A binder for this site on RelE, the mRNA-degrading toxin of an actinomycete RelBE toxin-antitoxin system, faced a mixed chemical problem. The surface combined an arginine- and proline-rich loop, a strand with backbone groups available for hydrogen bonding, and helices carrying hydrophobic and charged side chains next to each other. Covering the greasy parts meant also taking water away from polar groups, which is costly unless they find new partners.

The target sequence: MPPRSRLVWLQIAEQQYRDLPEDLRRLVDRRIAALLENPTTDADAVHNARSDQWSVPLGDDGFLFYAVVRDPATLIILRVVSFV

The starting binder, a 126-residue nanobody: EVQLVESGGGLVQAGGSLRLFCAASGFTVSDYQMAWLRQAPGKRREWVADIWLGGATLYADSVKDRFTISRDNAKNTVSLQMNSLKPEDTAIYFCARFKGLTGAGPDDDDDDYDYWGQGTQVTVSS

In silico complex, binder last:
Amino acid sequence: MPPRSRLVWLQIAEQQYRDLPEDLRRLVDRRIAALLENPTTDADAVHNARSDQWSVPLGDDGFLFYAVVRDPATLIILRVVSFV
Amino acid sequence: EVQLVESGGGLVQAGGSLRLFCAASGFTVSDYQMAWLRQAPGKRREWVADIWLGGATLYADSVKDRFTISRDNAKNTVSLQMNSLKPEDTAIYFCARFKGLTGAGPDDDDDDYDYWGQGTQVTVSS
Repeated sequence: MPPRSRLVWLQIAEQQYRDLPEDLRRLVDRRIAALLENPTTDADAVHNARSDQWSVPLGDDGFLFYAVVRDPATLIILRVVSFV
Repeated sequence: EVQLVESGGGLVQAGGSLRLFCAASGFTVSDYQMAWLRQAPGKRREWVADIWLGGATLYADSVKDRFTISRDNAKNTVSLQMNSLKPEDTAIYFCARFKGLTGAGPDDDDDDYDYWGQGTQVTVSS
């Protein structure tokens, strides 16, 4: 059974998440839970090959930016951007 | 100031159910990632479940689909509903608060948490 990815937050991303309205925190939680299982196969995920960073939308209200590293498998939350 | 007090433990037969409660004071539970952990005799403490600020939940494979973590913001409590209990679930169960937003799992350690309850004993007889 493959291990679930580790989760690491940059300090700025943690603060951005804590400052979100409750409904956006729910969206972030759902996105991250899904990404921990499949960080690069989400249909909405966009990869920037130059920076090797990924993003997924938070409904119509923002974006979650993350990196994926291996050995050990790690999901790094880089930014949580809110339009609202 | 910050306190976590577990309750609801007891003796239950295999296949039974039990609900644990964690009463928090000195902080708001929905502002923190909160966890249940357990320690069986002679074993290291292991993560059981956590609940995130936005309400998402994660579970250890050994308890998935049998246990449910939840929180009641009005009462400032975190709960663990335990169904289909097995003798392997026998342990002291602890409520804990994360320092940050670390994802819990088999690789967590005691330094990921800043406050602990004293624990409540759950004993599952065969």

Residues are numbered sequentially along each chain, not by an antibody scheme. All structures and effects described here came from computation, and none was measured by experiment.

In the starting model, the binder's CDR2 loop laid W52 against target L7, D29, I32 and L36, while the backbone of binder G54, G55 and A56 hydrogen-bonded to target D29. From CDR3, binder L101 reached target W9, E14 and Y17. Each candidate was made from the best design so far and compared with it.

## Candidate 1: L58K

The L58K variant was predicted to bind less tightly than the starting design. Binder L58, in CDR2, had only grazed target R4 and L36. A lysine there may have been repelled by the arginine, but the variant could not be placed reliably on the target, so its contacts were unknown.

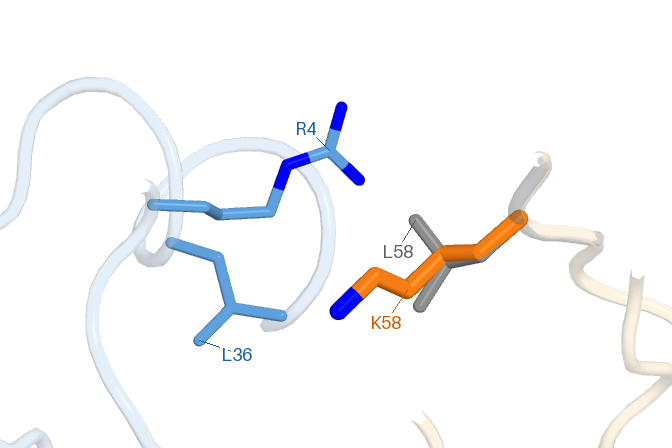
L58K is overlaid on the earlier pose near target R4 and L36, with the old side chain gray, the new one orange and target residues blue. Dashes in these pictures mark polar contacts in a single prediction; some don't hold up in repeat predictions, and the text doesn't count them.

## Candidate 2: D31E+W52I

With D31E+W52I, modeled engagement with the target faded. Binder D31, in CDR1, had hydrogen-bonded through its backbone to target R18, and binder W52 had covered the patch around target I32. No dependable pose emerged. Glutamate retains the same backbone groups, whereas isoleucine lacks tryptophan's broad ring, making W52I the likelier cause, though it was not tested alone.

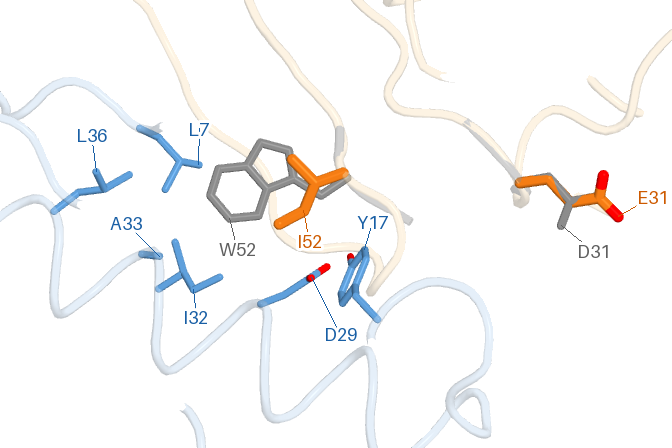
D31E+W52I is overlaid on the earlier pose beside target L7, Y17, D29, I32, A33 and L36.

## Candidate 3: W52Y+L53D

Introducing W52Y+L53D lowered the predicted affinity and left the binder's placement uncertain. The pair shrank the ring at binder position 52 and put a charge where binder L53 had rested against target Y17. Either lost hydrophobic contact or the cost of burying a carboxylate could have been responsible.

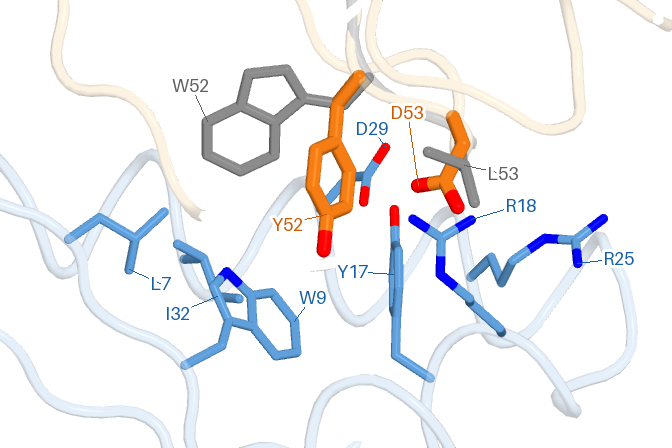
W52Y+L53D is superimposed on the earlier pose, with target residues including L7, Y17, D29 and I32.

## Candidate 4: G55R+A56R

Per the model, binding moved downward after G55R+A56R. Arginines near the acidic target D29 might have seemed attractive, but the original binder residues held it through their backbone, with A56 also packed against it. Long side chains may have prevented that close approach, although there was no trustworthy pose to confirm this.

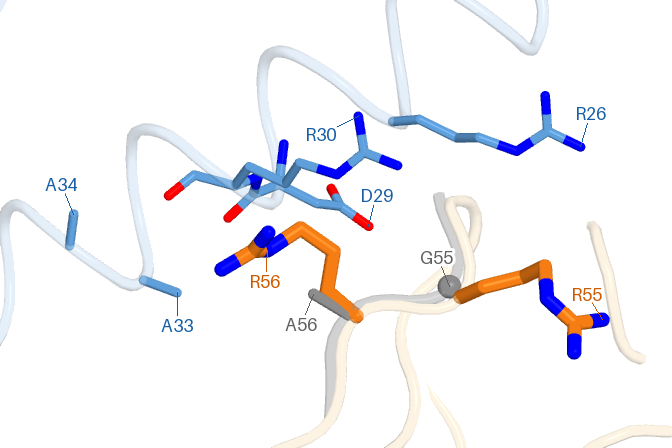
G55R+A56R is laid onto the earlier pose near target R26, D29, R30, A33 and A34.

## Candidate 5: G100V

When G100V was modeled, it appeared to impair binding. Binder G100, in CDR3, had made only slight contact with target E14 and R18, and the variant had no reliable pose, so contacts explained little. Glycine permits backbone angles that valine resists, and the loop may have needed that freedom.

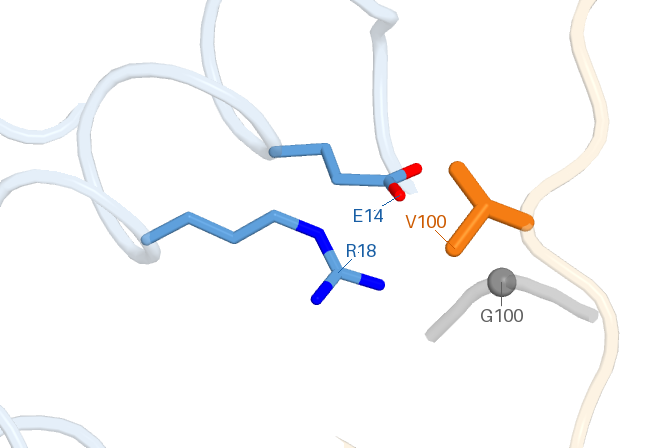
G100V is overlaid on the earlier pose beside target E14 and R18.

## Candidate 6: G100R+L101R

The G100R+L101R variant was expected to bind less tightly than the best design so far. Binder L101 had nestled among target W9, E14 and Y17, with a backbone hydrogen bond to W9. The new contacts could not be assigned. Any attraction to target E14 was perhaps outweighed by crowding or by repulsion from target R18.

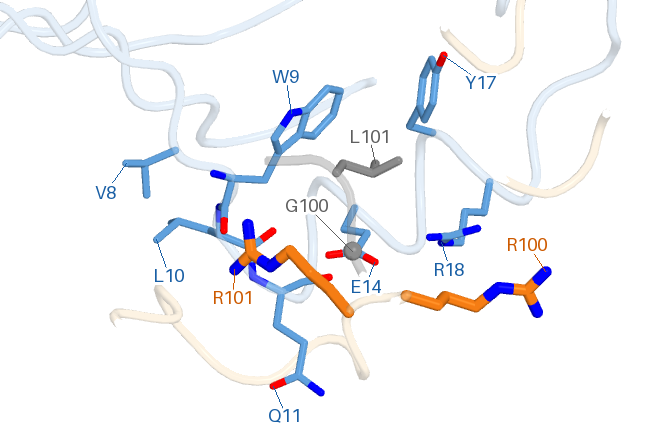
G100R+L101R is shown on the earlier pose among target residues including W9, E14, Y17 and R18.

## Candidate 7: G54A+L101F

Predicted engagement weakened with G54A+L101F, and no convincing pose was found. Binder G54 had made backbone hydrogen bonds to target Y17 and D29. An added methyl group could have strained that turn, or phenylalanine could have fitted poorly in leucine's place beside target W9; the pair did not separate these possibilities.

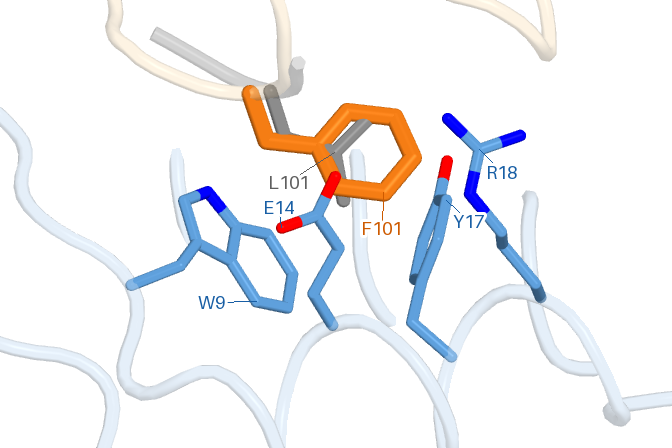
L101F is shown with target W9, E14, Y17 and R18.

## Candidate 8: Q33N+G103S

Introducing Q33N+G103S greatly raised the predicted affinity. Binder G103, in CDR3, had merely brushed target L7. Serine packed against L7, paired with it backbone to backbone, and hydrogen-bonded to target R4. Elsewhere, binder W52 gained contact with target A33, and binder D112 formed a salt bridge with target R6.

Binder position 33, in CDR1, had no persistent target contact before or after. The contacts therefore suggested better anchoring of CDR3 along the target strand, but an indirect contribution from Q33N could not be excluded. Both mutations were carried forward.

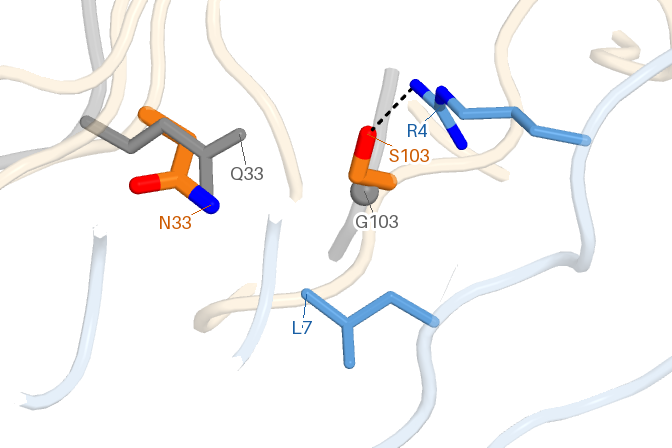
Q33N+G103S is shown with target R4 and L7.

## Candidate 9: S103T

Computed binding moved neither clearly up nor down after S103T. Threonine kept the backbone pairing with target L7 but lost the packing against it and the hydrogen bond to target R4. This suggested that the backbone pairing mattered more than those other contacts. Serine was retained.

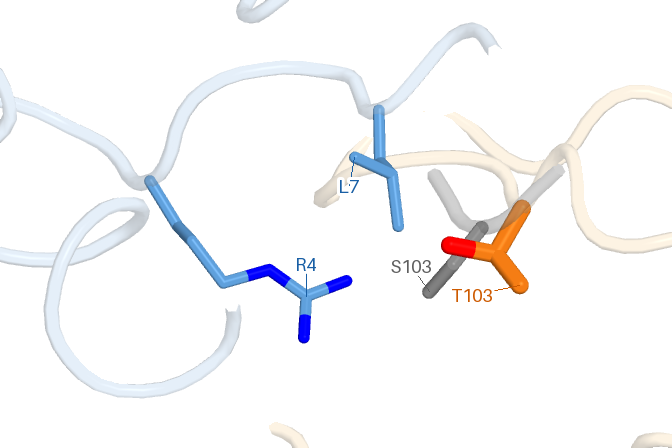
S103T is shown beside target R4 and L7.

## Candidate 10: W52H

In the model, W52H appeared to impair binding severely. Tryptophan had spanned target L7, D29, I32, A33 and L36, whereas the smaller, more polar histidine reached only L7. The pose shifted, and binder D31 and G54 lost their backbone hydrogen bonds to the target. New contacts from binder T102 and D107 to the target strand did not compensate. The large ring probably both covered the hydrophobic patch and held neighboring residues in register.

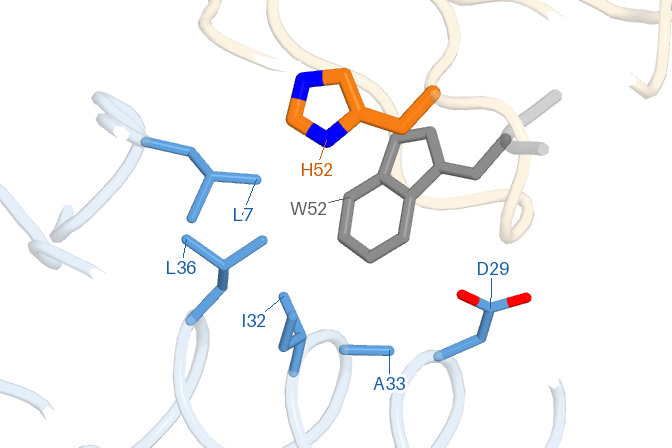
W52H is shown with target L7, D29, I32, A33 and L36.

## Candidate 11: L58V+D107P

The L58V+D107P variant was predicted to bind less tightly. Valine preserved the contact that binder L58 by then made with target R4, but proline lost the packing of binder D107, in CDR3, against target P3. That loss or a stiffened loop could have explained the result, without clearing the shorter valine of blame.

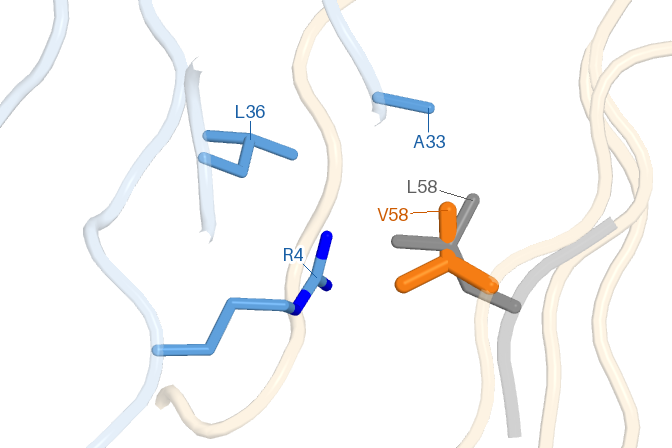
L58V is shown near target R4, A33 and L36.

## Candidate 12: G54R+L101M

Modeled engagement faded sharply with G54R+L101M, and the binder could not be positioned with confidence. Methionine was a modest change to the leucine beside target W9, E14 and Y17. Arginine was a drastic change to the glycine whose backbone held target Y17 and D29, making it the more natural suspect, though this pair alone could not establish that.

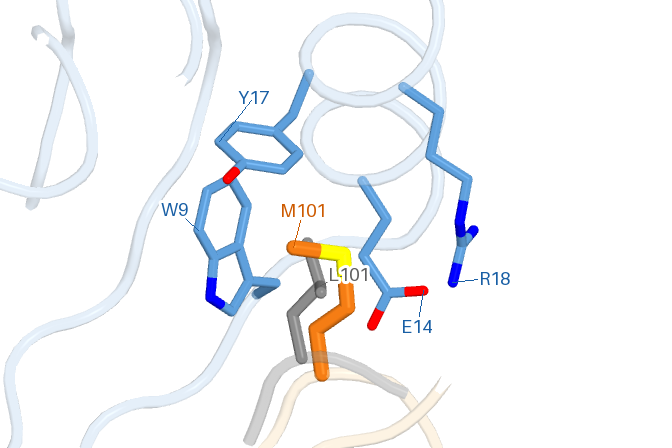
L101M is shown among target W9, E14, Y17 and R18.

## Candidate 13: P106Q

Introducing P106Q into CDR3 raised the computed affinity. Proline had packed against target P3, while glutamine only skimmed target P3 and R4. The gains lay elsewhere: binder T102 now packed against target V8 and hydrogen-bonded to the backbone of target W9. Meanwhile, binder S103 lost its packing on target L7, and binder D112 its salt bridge with target R6. Removing proline's constraint may have let the loop settle more favorably along the strand. P106Q was carried forward.

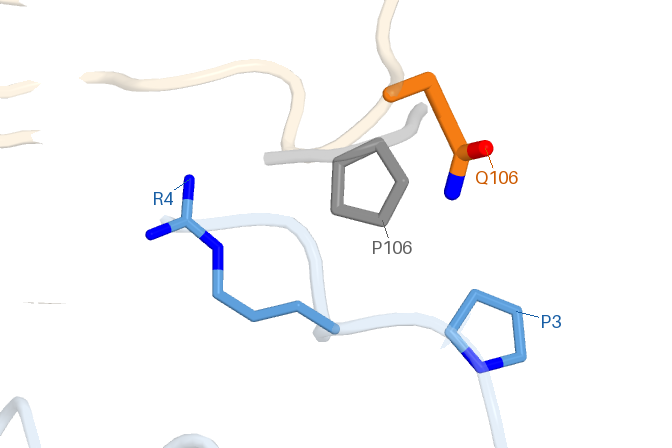
P106Q is shown beside target P3 and R4.

## Candidate 14: L101G

Per the model, binding fell steeply after L101G. Leucine's packing against target W9, E14 and Y17 vanished, leaving glycine in faint contact with target R18. Binder D50 lost a salt bridge with target R4, and binder T102 lost its packing on target V8. Rearranged hydrogen bonds from binder T102 and Q106 apparently could not replace a side chain filling this space.

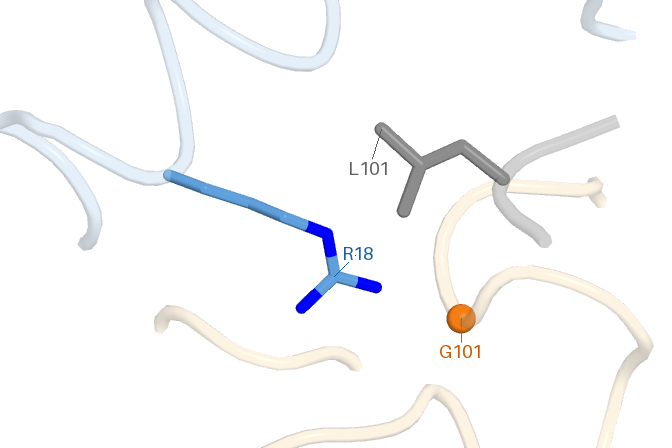
L101G is shown near target R18, with the old binder laid onto the new pose.

## Candidate 15: T102S+S103L

When T102S+S103L was modeled, it appeared to enhance binding. Binder S102 kept the hydrogen bond to the backbone of target W9 while giving up contact with target V8. Binder L103 kept the backbone pairing with target L7 and added packing against it. The hydrogen bond from position 103 to target R4 disappeared, as did binder L58's contact with that arginine, but binder Y113 gained a hydrogen bond to it. Hydrophobic contact added to intact strand bonding was a plausible explanation, though neither mutation was isolated. Both were carried forward.

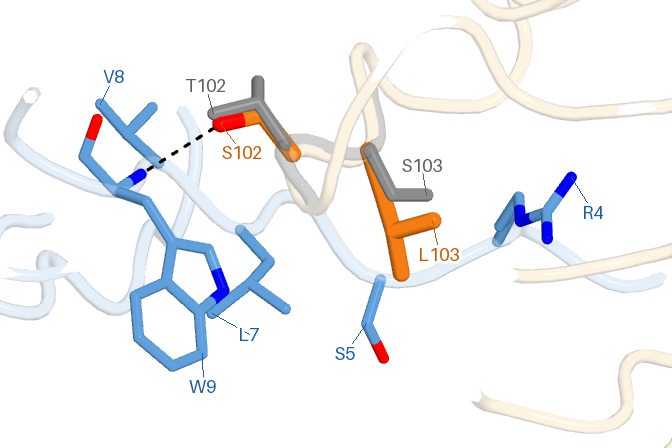
T102S+S103L is shown along target R4, S5, L7, V8 and W9.

## Candidate 16: F98D+S102Y

The F98D+S102Y variant was predicted to bind far less tightly, and it yielded no reliable pose. Binder F98 had scarcely reached target R4, but it may have supported CDR3 from within, a role poorly suited to aspartate. Tyrosine, meanwhile, was probably too long to reproduce serine's hydrogen bond to the backbone of target W9.

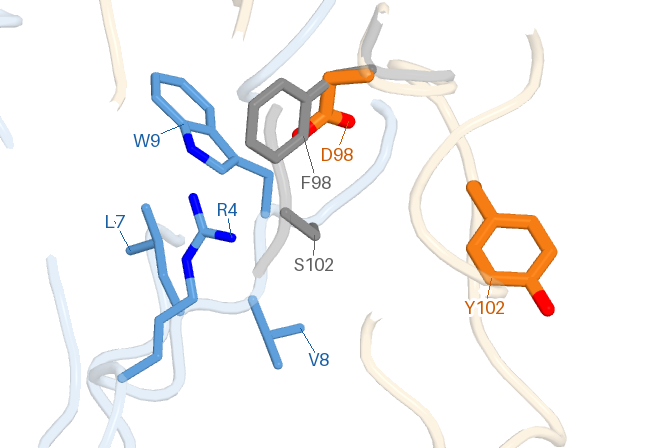
F98D+S102Y is overlaid on the earlier pose near target R4, L7, V8 and W9.

## Candidate 17: L101M

With L101M alone, predicted engagement remained about steady. Methionine preserved the packing against target W9, E14 and Y17, though not the backbone hydrogen bond to W9, so filling the space seemed to matter most. This also strengthened the case against G54R in candidate 12, although the surrounding design had since changed. Leucine was retained.

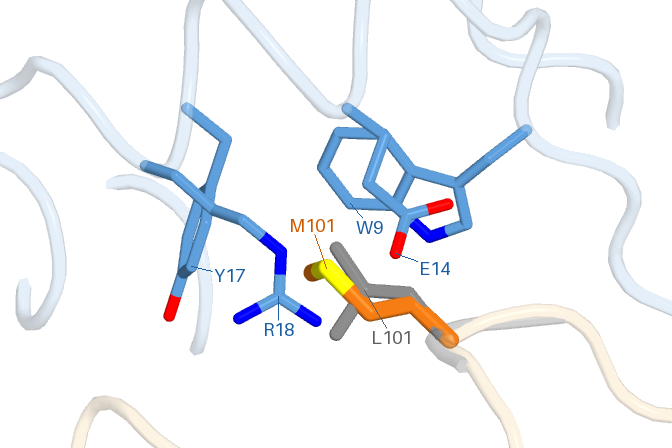
L101M is shown against target W9, E14, Y17 and R18.

## Candidate 18: F98W+S102F

Introducing F98W+S102F greatly lowered the expected affinity. Binder position 98 still made only glancing contact with target R4, while F102 exchanged the hydrogen bond to target W9's backbone for packing against target V8. Hydrogen bonds from binder A56 to target D29 and binder Y113 to target R4 were also lost. A small polar residue seemed preferable at 102, but both aromatic replacements had come with a mutation at 98.

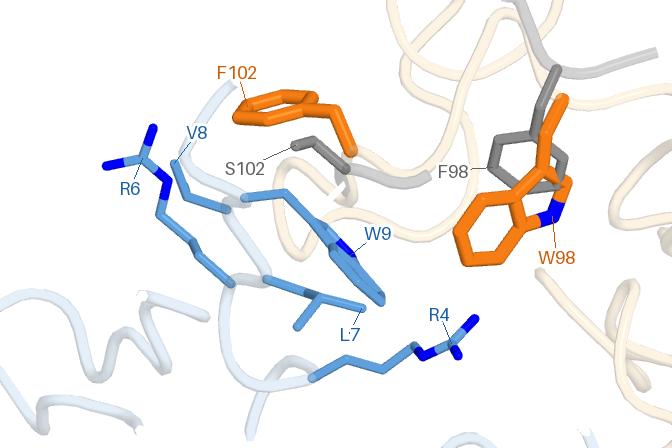
F98W+S102F is shown with target R4, R6, L7, V8 and W9.

## Candidate 19: W52M+G55N

Computed binding dropped sharply after W52M+G55N. Methionine retained contact with target D29 and I32 but missed L7, A33 and L36. Binder N55 only brushed target R26 and D29, and neither it nor binder A56 kept a backbone hydrogen bond to D29. Both reduced coverage and a disturbed CDR2 turn may have contributed.

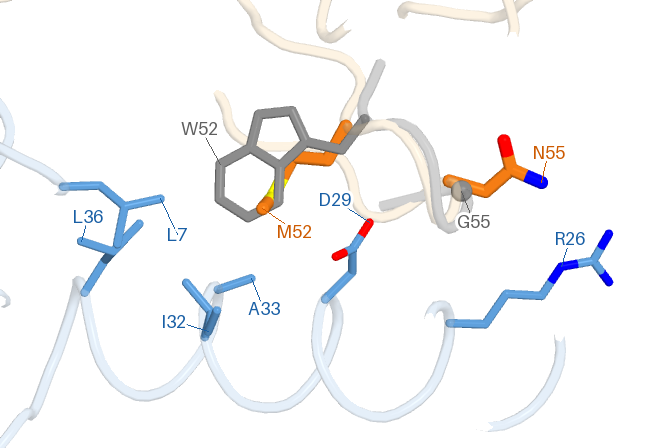
W52M+G55N is shown with target L7, R26, D29, I32, A33 and L36.

## The resulting design

The best design overall was candidate 15, which differed from the start by Q33N+T102S+G103L+P106Q. It was predicted to bind far better than the starting nanobody, with a confidently modeled interface.

Its sequence: EVQLVESGGGLVQAGGSLRLFCAASGFTVSDYNMAWLRQAPGKRREWVADIWLGGATLYADSVKDRFTISRDNAKNTVSLQMNSLKPEDTAIYFCARFKGLSLAGQDDDDDDYDYWGQGTQVTVSS

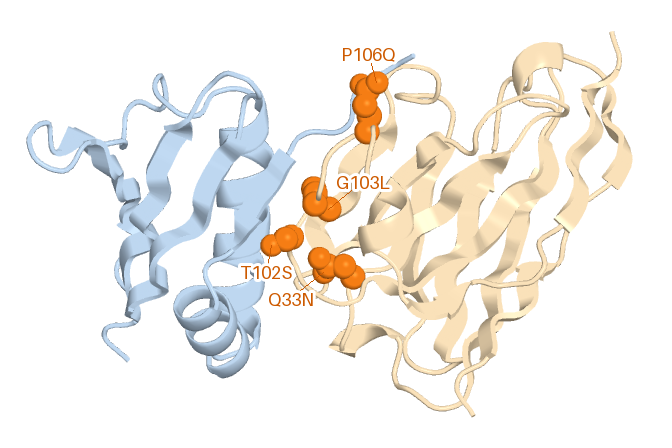
The whole final complex is shown with the target pale blue, the binder pale orange and side chains that differ from the start as orange spheres.

The predictions favored two hydrophobic anchors on the binder: tryptophan at 52, spanning the patch formed by target L7, I32, A33 and L36, and leucine or methionine at 101, against target W9, E14 and Y17. Binder L53 also leaned on target Y17, while small residues at 54 to 56 presented their backbone to target D29.

Along the target strand, the favored binder had a small hydroxyl-bearing residue at 102 to bond with target W9's backbone, and leucine at 103 to combine backbone pairing and packing with target L7. Glutamine was preferred to proline at binder 106, beside target P3. Target R4 was held by packing from framework W47, a salt bridge from binder D50 and a hydrogen bond from binder Y113, while framework D61 rested against target P2.

The predictions argued most directly against histidine at binder 52, glycine at 101, valine at 100 and lysine at 58. Paired mutations also cautioned against other smaller residues at 52, bulk in the CDR2 turn, and aromatics at 102 combined with changes at 98. Overall, the models favored well-fitted hydrophobic side chains and close backbone hydrogen bonding over arginines added near the target's acidic residues.